The nanobody covers a patch of loops, helical segments and a little strand on a Fur family ferric uptake transcriptional regulator from Phycicoccus. The surface mixes exposed hydrophobic side chains with charges of both signs.

Target sequence: MNPAVGYLTHLADQEGVTPIHNHEPSFWLRARLVDLHSRWNTGRMLTCRHVLTQPGGVFITALWLPEVMVCTSCAVDALRLPAAADLTCDRCSAPDPKTRAVAVDEQGVIVTFGLCPDCYRREMPA

Starting nanobody: QVQLVESGGGLVQAGGSLRLSCAASGIISGIILMGWYRQAPGKERELVAGIEIGDGGTYYADSVKGRFTISRDNAKNTVYLQMNSLKPEDTAVYYCAALDTAGRPKLYWGQGTQVTVSS

Numbering is sequential along each chain and follows no antibody scheme; residues belong to the binder unless assigned to the target. Initially, CDR2 gathers around target R49, framework Y37 rests on target M45 and L46, and CDR3 reaches across target W64, A78, R80 and D86. Every structure and binding effect described here is a computational prediction, not a measurement. Each mutant is built on, and compared with, the best design so far, called the template.

## Mutant 1: E52A, D55Y, R104Y

E52 and D55 form salt bridges with target R49, while R104 lies against target W64 and pairs with target D86. With all three replaced, the nanobody is predicted to bind worse, and the starting design remains the template. No reliable pose emerges; the lost charge pairs are a likely cause, but their shares cannot be separated.

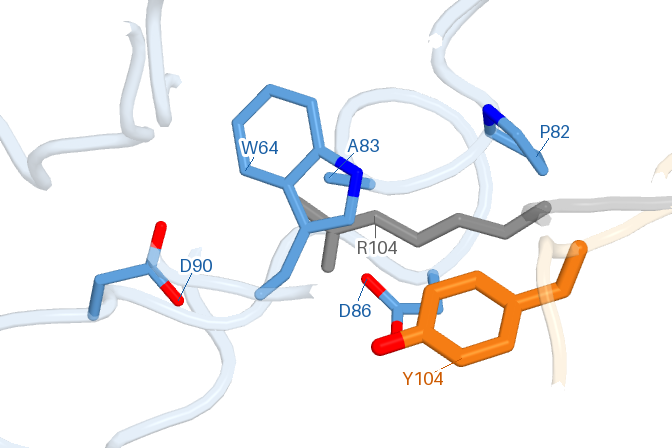
R104Y near target W64 and D86, with the old side chain gray, the new one orange and target residues blue. Only one of the repeated predictions is pictured each time, with dashes for its possible hydrogen bonds; the text counts only contacts that most of the models share.

## Mutant 2: Y59D

Y59 touches target T47, C48, R49 and L52 and hydrogen-bonds to the target T47 backbone. The computed effect on binding is positive, and this mutant becomes the template. D59 contacts target L52 and T53 and forms a salt bridge with target R49, which probably explains the gain. G57 also acquires a backbone hydrogen bond to that arginine, E52 loses its bond to the arginine's backbone, and Y37 shifts its hydrogen bond from target L46 to T47.

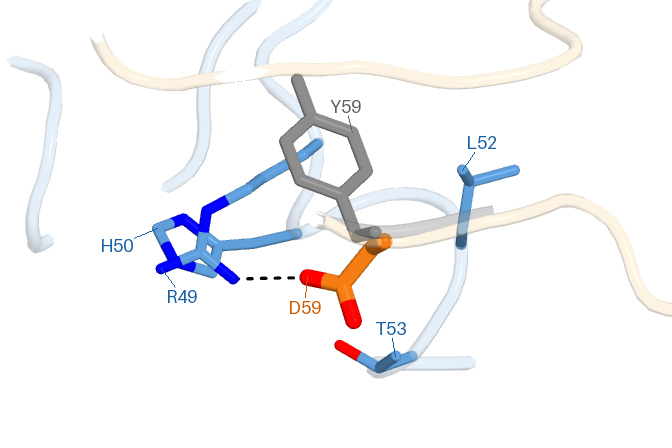
Y59D beside target R49, L52 and T53, with the old binder overlaid on the new pose.

## Mutant 3: L33I, G56N, G103Q

L33 touches target C48, G56 has no steady partner, and G103 makes a backbone hydrogen bond to target R80. Together, the replacements are predicted to enhance affinity, and all are carried forward. Contacts at these positions stay the same and do not explain the gain.

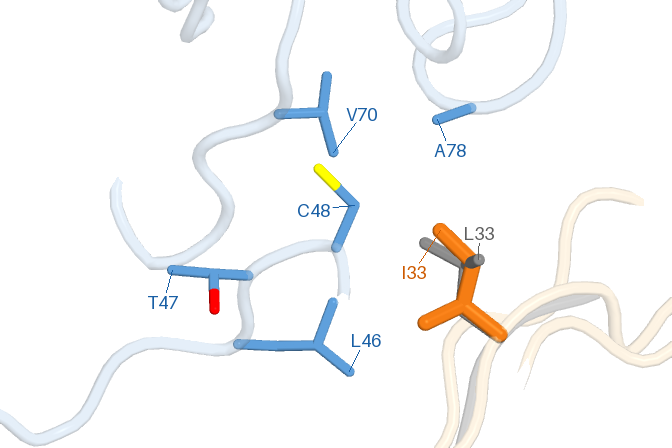
L33I near target L46, C48 and A78.

## Mutant 4: L107Y

In CDR3, L107 rests against target L46, E67 and V68. With tyrosine there, the nanobody is expected to bind far worse, so leucine stays. The mutant has no dependable pose; perhaps this template accommodates the larger ring poorly.

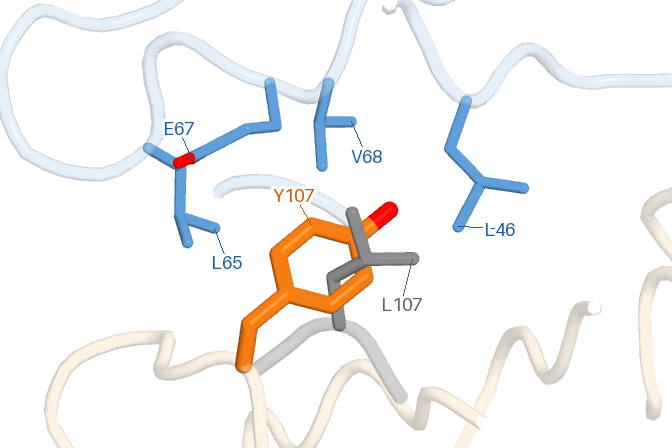
L107Y among target L46, L65, E67 and V68.

## Mutant 5: G50E, D59L, P105V

G50 grazes target R49, D59 pairs with it, and P105 nestles among target W64, A78, L79 and R80. The computed binding outcome is strongly negative, and the template stands. No convincing complex is found. A lost salt bridge, a loosened CDR3 or crowding at position 50 could each contribute.

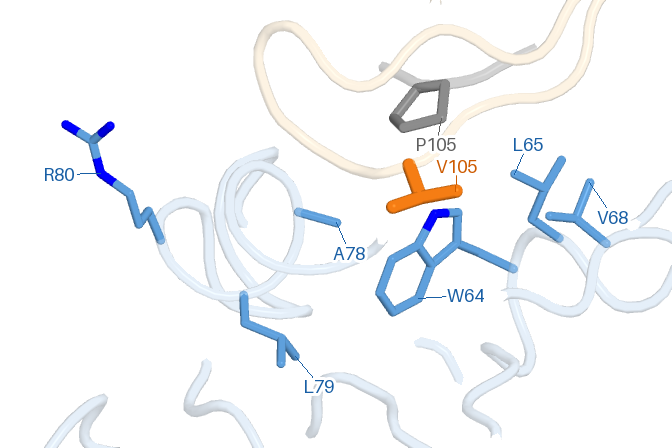
P105V among target W64, A78, L79 and R80.

## Mutant 6: T58A, L107Y

T58 only brushes target R49, while L107 contacts target L46, E67 and V68. The pair is predicted to reduce affinity sharply and is dropped. The pose is uncertain, but L107Y alone does similar harm on this template, so T58A need not be responsible.

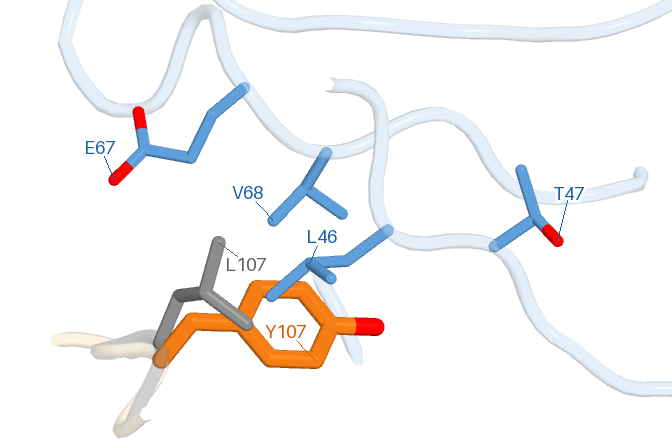
L107Y near target L46, T47, E67 and V68.

## Mutant 7: D59F

D59 pairs with target R49 and touches target L52 and T53. With phenylalanine in place, modelled binding is much weaker, and aspartate stays. The ring lies against target T47, C48, R49 and L52, much as the original tyrosine does, while Y37 moves its hydrogen bond to the target M45 backbone. Aromatic packing seems a poor substitute for charge pairing here.

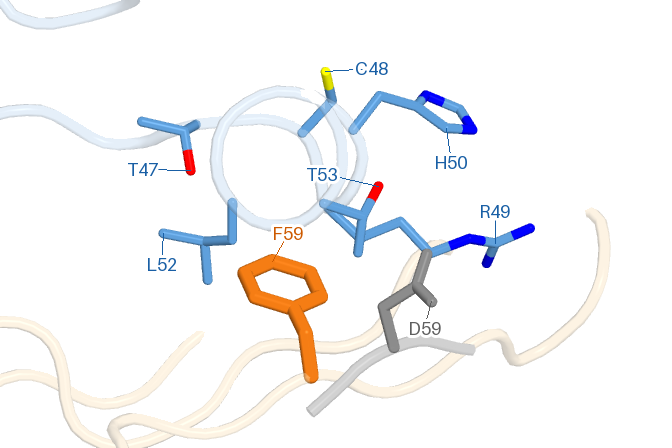
D59F beside target T47, C48, R49 and L52.

## Mutant 8: Q103G, R104K

Q103 bonds through its backbone to target R80, and R104 engages target W64 and D86. Computed binding is essentially flat, leaving the template unchanged. Glycine and lysine retain those contacts, suggesting that backbone matters at 103 and a long, positive side chain at 104.

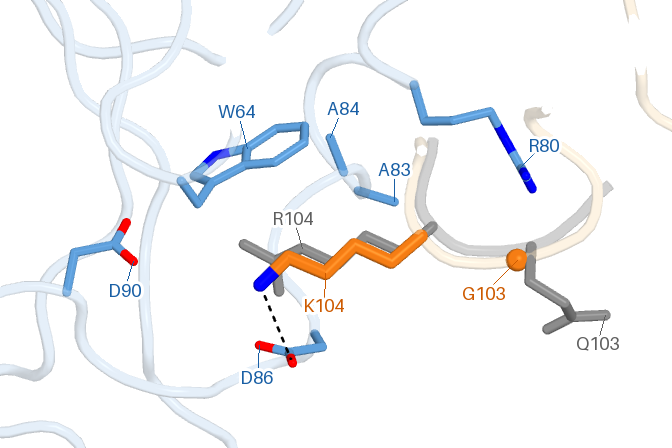
R104K and Q103G near target W64, R80 and D86.

## Mutant 9: G57D, R104S

The G57 backbone hydrogen-bonds to target R49, while R104 pairs with target D86. These replacements are predicted to reduce affinity greatly and are discarded. No trustworthy pose results. Serine cannot supply the salt bridge, and aspartate may distort CDR2, so either could be responsible.

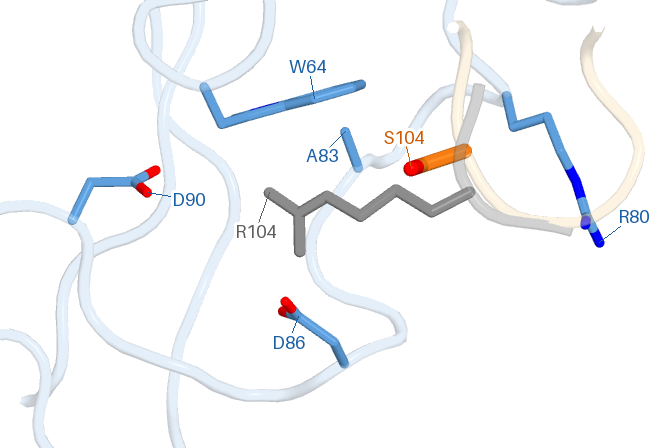
R104S near target W64 and D86, with the mutant overlaid on the template's pose.

## Mutant 10: M34S, E52D

M34 in CDR1 has no steady target contact; E52 touches target R49 but no longer forms a salt bridge. With both replaced, the nanobody is expected to bind better and becomes the template. S34 still lacks a partner, whereas D52 restores the bridge. The shorter acid may position its charge better, although an indirect contribution from S34 remains possible.

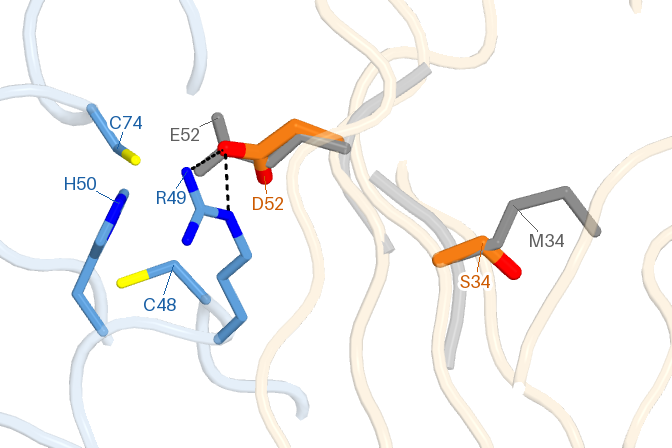
E52D and M34S with target C48, R49 and H50.

## Mutant 11: I28T, L107Y

I28 in CDR1 makes no lasting contact, and L107 still meets target L46, E67 and V68. The computed outcome is positive for binding, and both replacements enter the template. T28 has no steady partner either. Y107 touches target L65, E67 and V68 and hydrogen-bonds to that glutamate, while A97 and W109 take up contact with target L46. Given its earlier failures, tyrosine apparently depends on context: I28T, the inherited M34S and E52D, or some combination may let it fit.

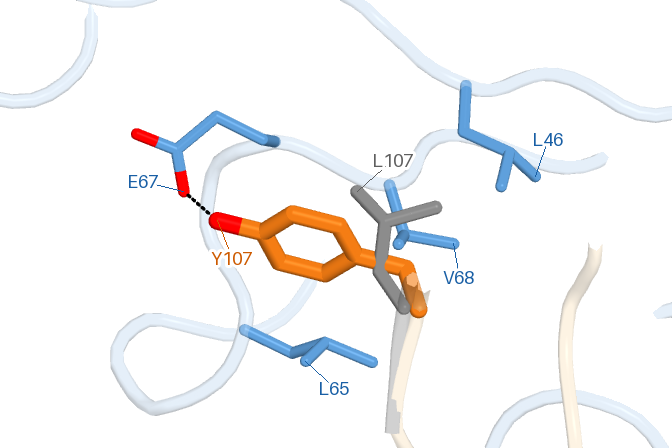
L107Y beside target L46, L65, E67 and V68.

## Mutant 12: T58A, L99R

T58 skims target R49, while L99 sits among target L46, V68 and A78. The mutant is predicted to lose much affinity and is set aside. Its pose is unresolved. A charge forced into a hydrophobic patch is the likely problem, though T58A is never tested alone.

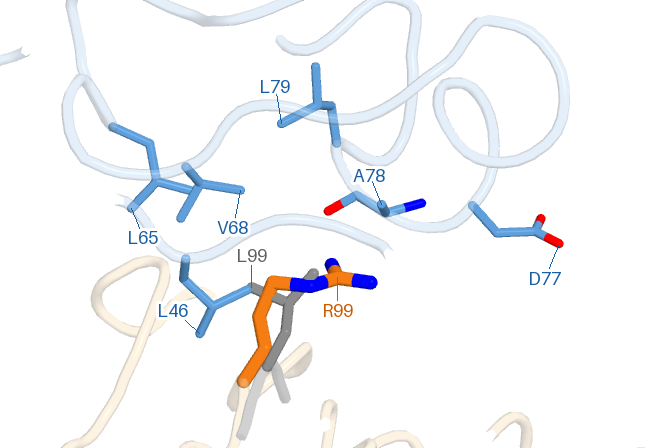
L99R near target L46, V68 and A78, with the mutant overlaid on the template's pose.

## Mutant 13: R104Y

R104 lies along target W64 and pairs with target D86. With this single replacement, the nanobody is expected to bind far worse, so arginine remains. No clear binding mode emerges. Tyrosine could in principle pack against tryptophan, so the missing positive charge probably matters, consistent with the earlier tolerance of lysine.

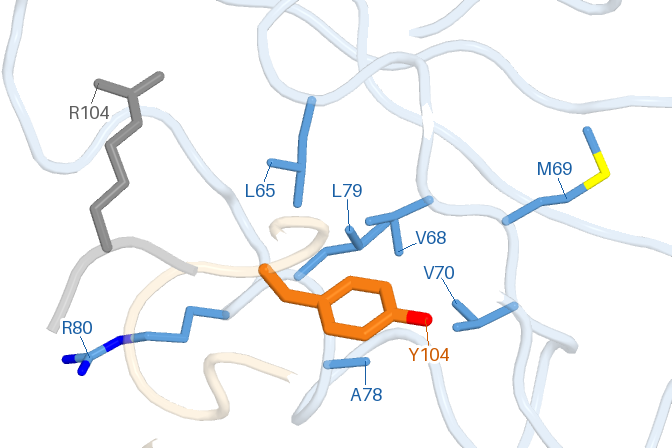
R104Y with target L65, V68, L79 and R80, the mutant overlaid on the template's pose.

## Mutant 14: D52E, D59Y, T101M

D52 and D59 both pair with target R49; T101 touches target A78 and bonds through its backbone to target R80. The computed effect on binding is heavily negative, and nothing is kept. The complex cannot be placed reliably. Undoing the aspartate pair is a plausible cause, with methionine's part unknown.

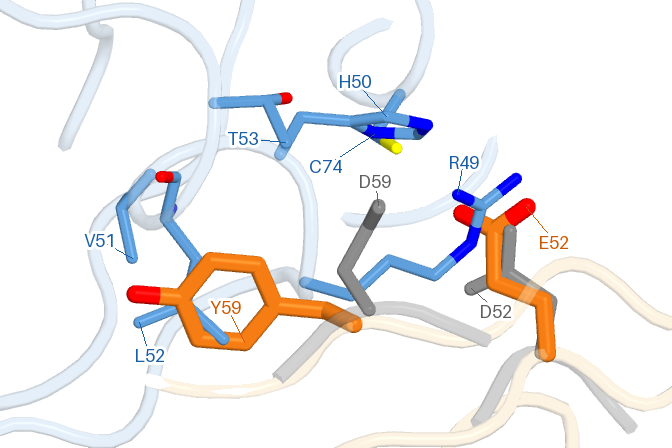
D59Y and D52E near target R49, L52 and T53, with the mutant overlaid on the template's pose.

## Mutant 15: I32V, I33S

In CDR1, I32 meets target D77 and A78, and I33 meets target C48. Shortening both is predicted to reduce affinity markedly, so the isoleucines stay. Neither new residue holds a steady contact, and T101 stops packing against target R80. The smaller side chains probably fall short of the surface.

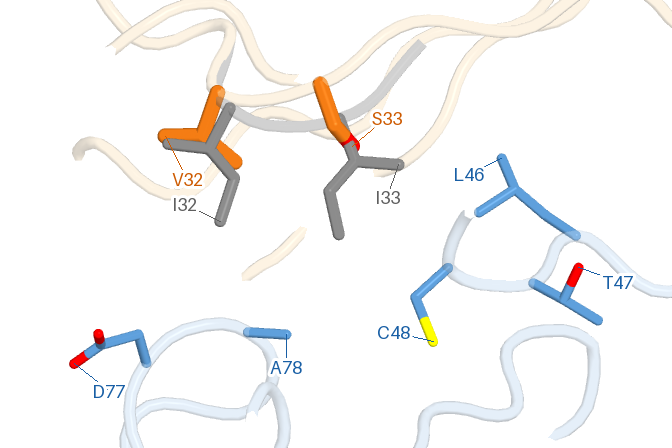
I33S and I32V near target C48, D77 and A78.

## Mutant 16: L99P

L99 covers target L46, V68 and A78. With proline in place, modelled binding is far poorer, and leucine is retained. No credible pose appears. Proline probably reaches less of the patch and may bend the base of CDR3.

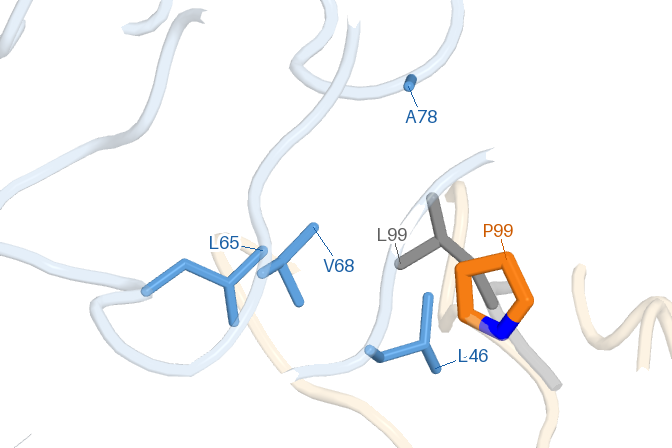
L99P near target L46, V68 and A78, with the mutant overlaid on the template's pose.

## Mutant 17: A102D

A102 makes only glancing contact with target R80. Computed binding is about level, and the template keeps alanine. Aspartate likewise just grazes the arginine, suggesting that a nearby opposite charge adds little without the geometry for a salt bridge.

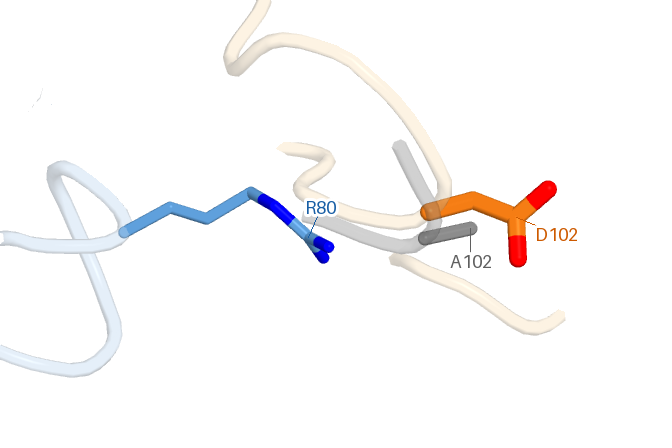
A102D beside target R80.

## What the target favors

The best design is mutant 11, predicted to bind far better than the starting nanobody, with a confidently modelled interface. It carries I28T, L33I, M34S, E52D, G56N, Y59D, G103Q and L107Y.

Final sequence: QVQLVESGGGLVQAGGSLRLSCAASGITSGIIISGWYRQAPGKERELVAGIDIGDNGTDYADSVKGRFTISRDNAKNTVYLQMNSLKPEDTAVYYCAALDTAQRPKYYWGQGTQVTVSS

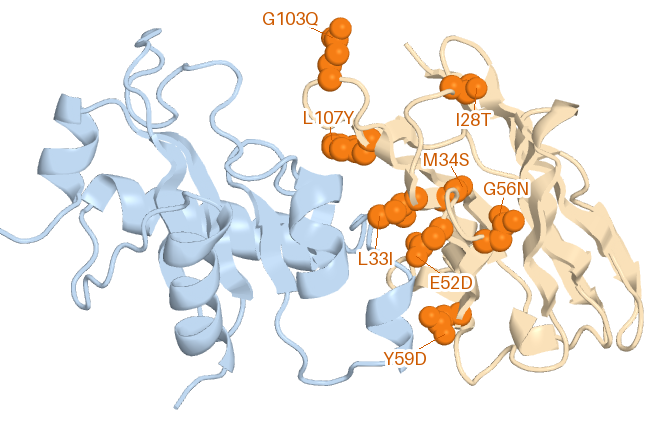
The whole final complex, with the target pale blue, the binder pale orange and side chains that differ from the start as orange spheres.

The predictions favor two charged anchors. Target R49 is best met by aspartates at binder positions 52 and 59, with the clearest evidence for 59, and by a backbone hydrogen bond from G57. Target W64 and D86 call for a long, positive side chain at 104, either arginine or, apparently, lysine.

They also favor hydrophobic coverage: L99 on target L46, V68 and A78, and isoleucines at 32 and 33. P105 and the backbones of 101 and 103 hold CDR3 against target R80, though their individual importance is untested. Tyrosine at 107 can bond to target E67, but is favored only in the final background.

The changes to avoid, by these predictions, are aromatic rings in place of the charges at 59 or 104, proline or probably a charge at 99, and shortening 32 and 33 together.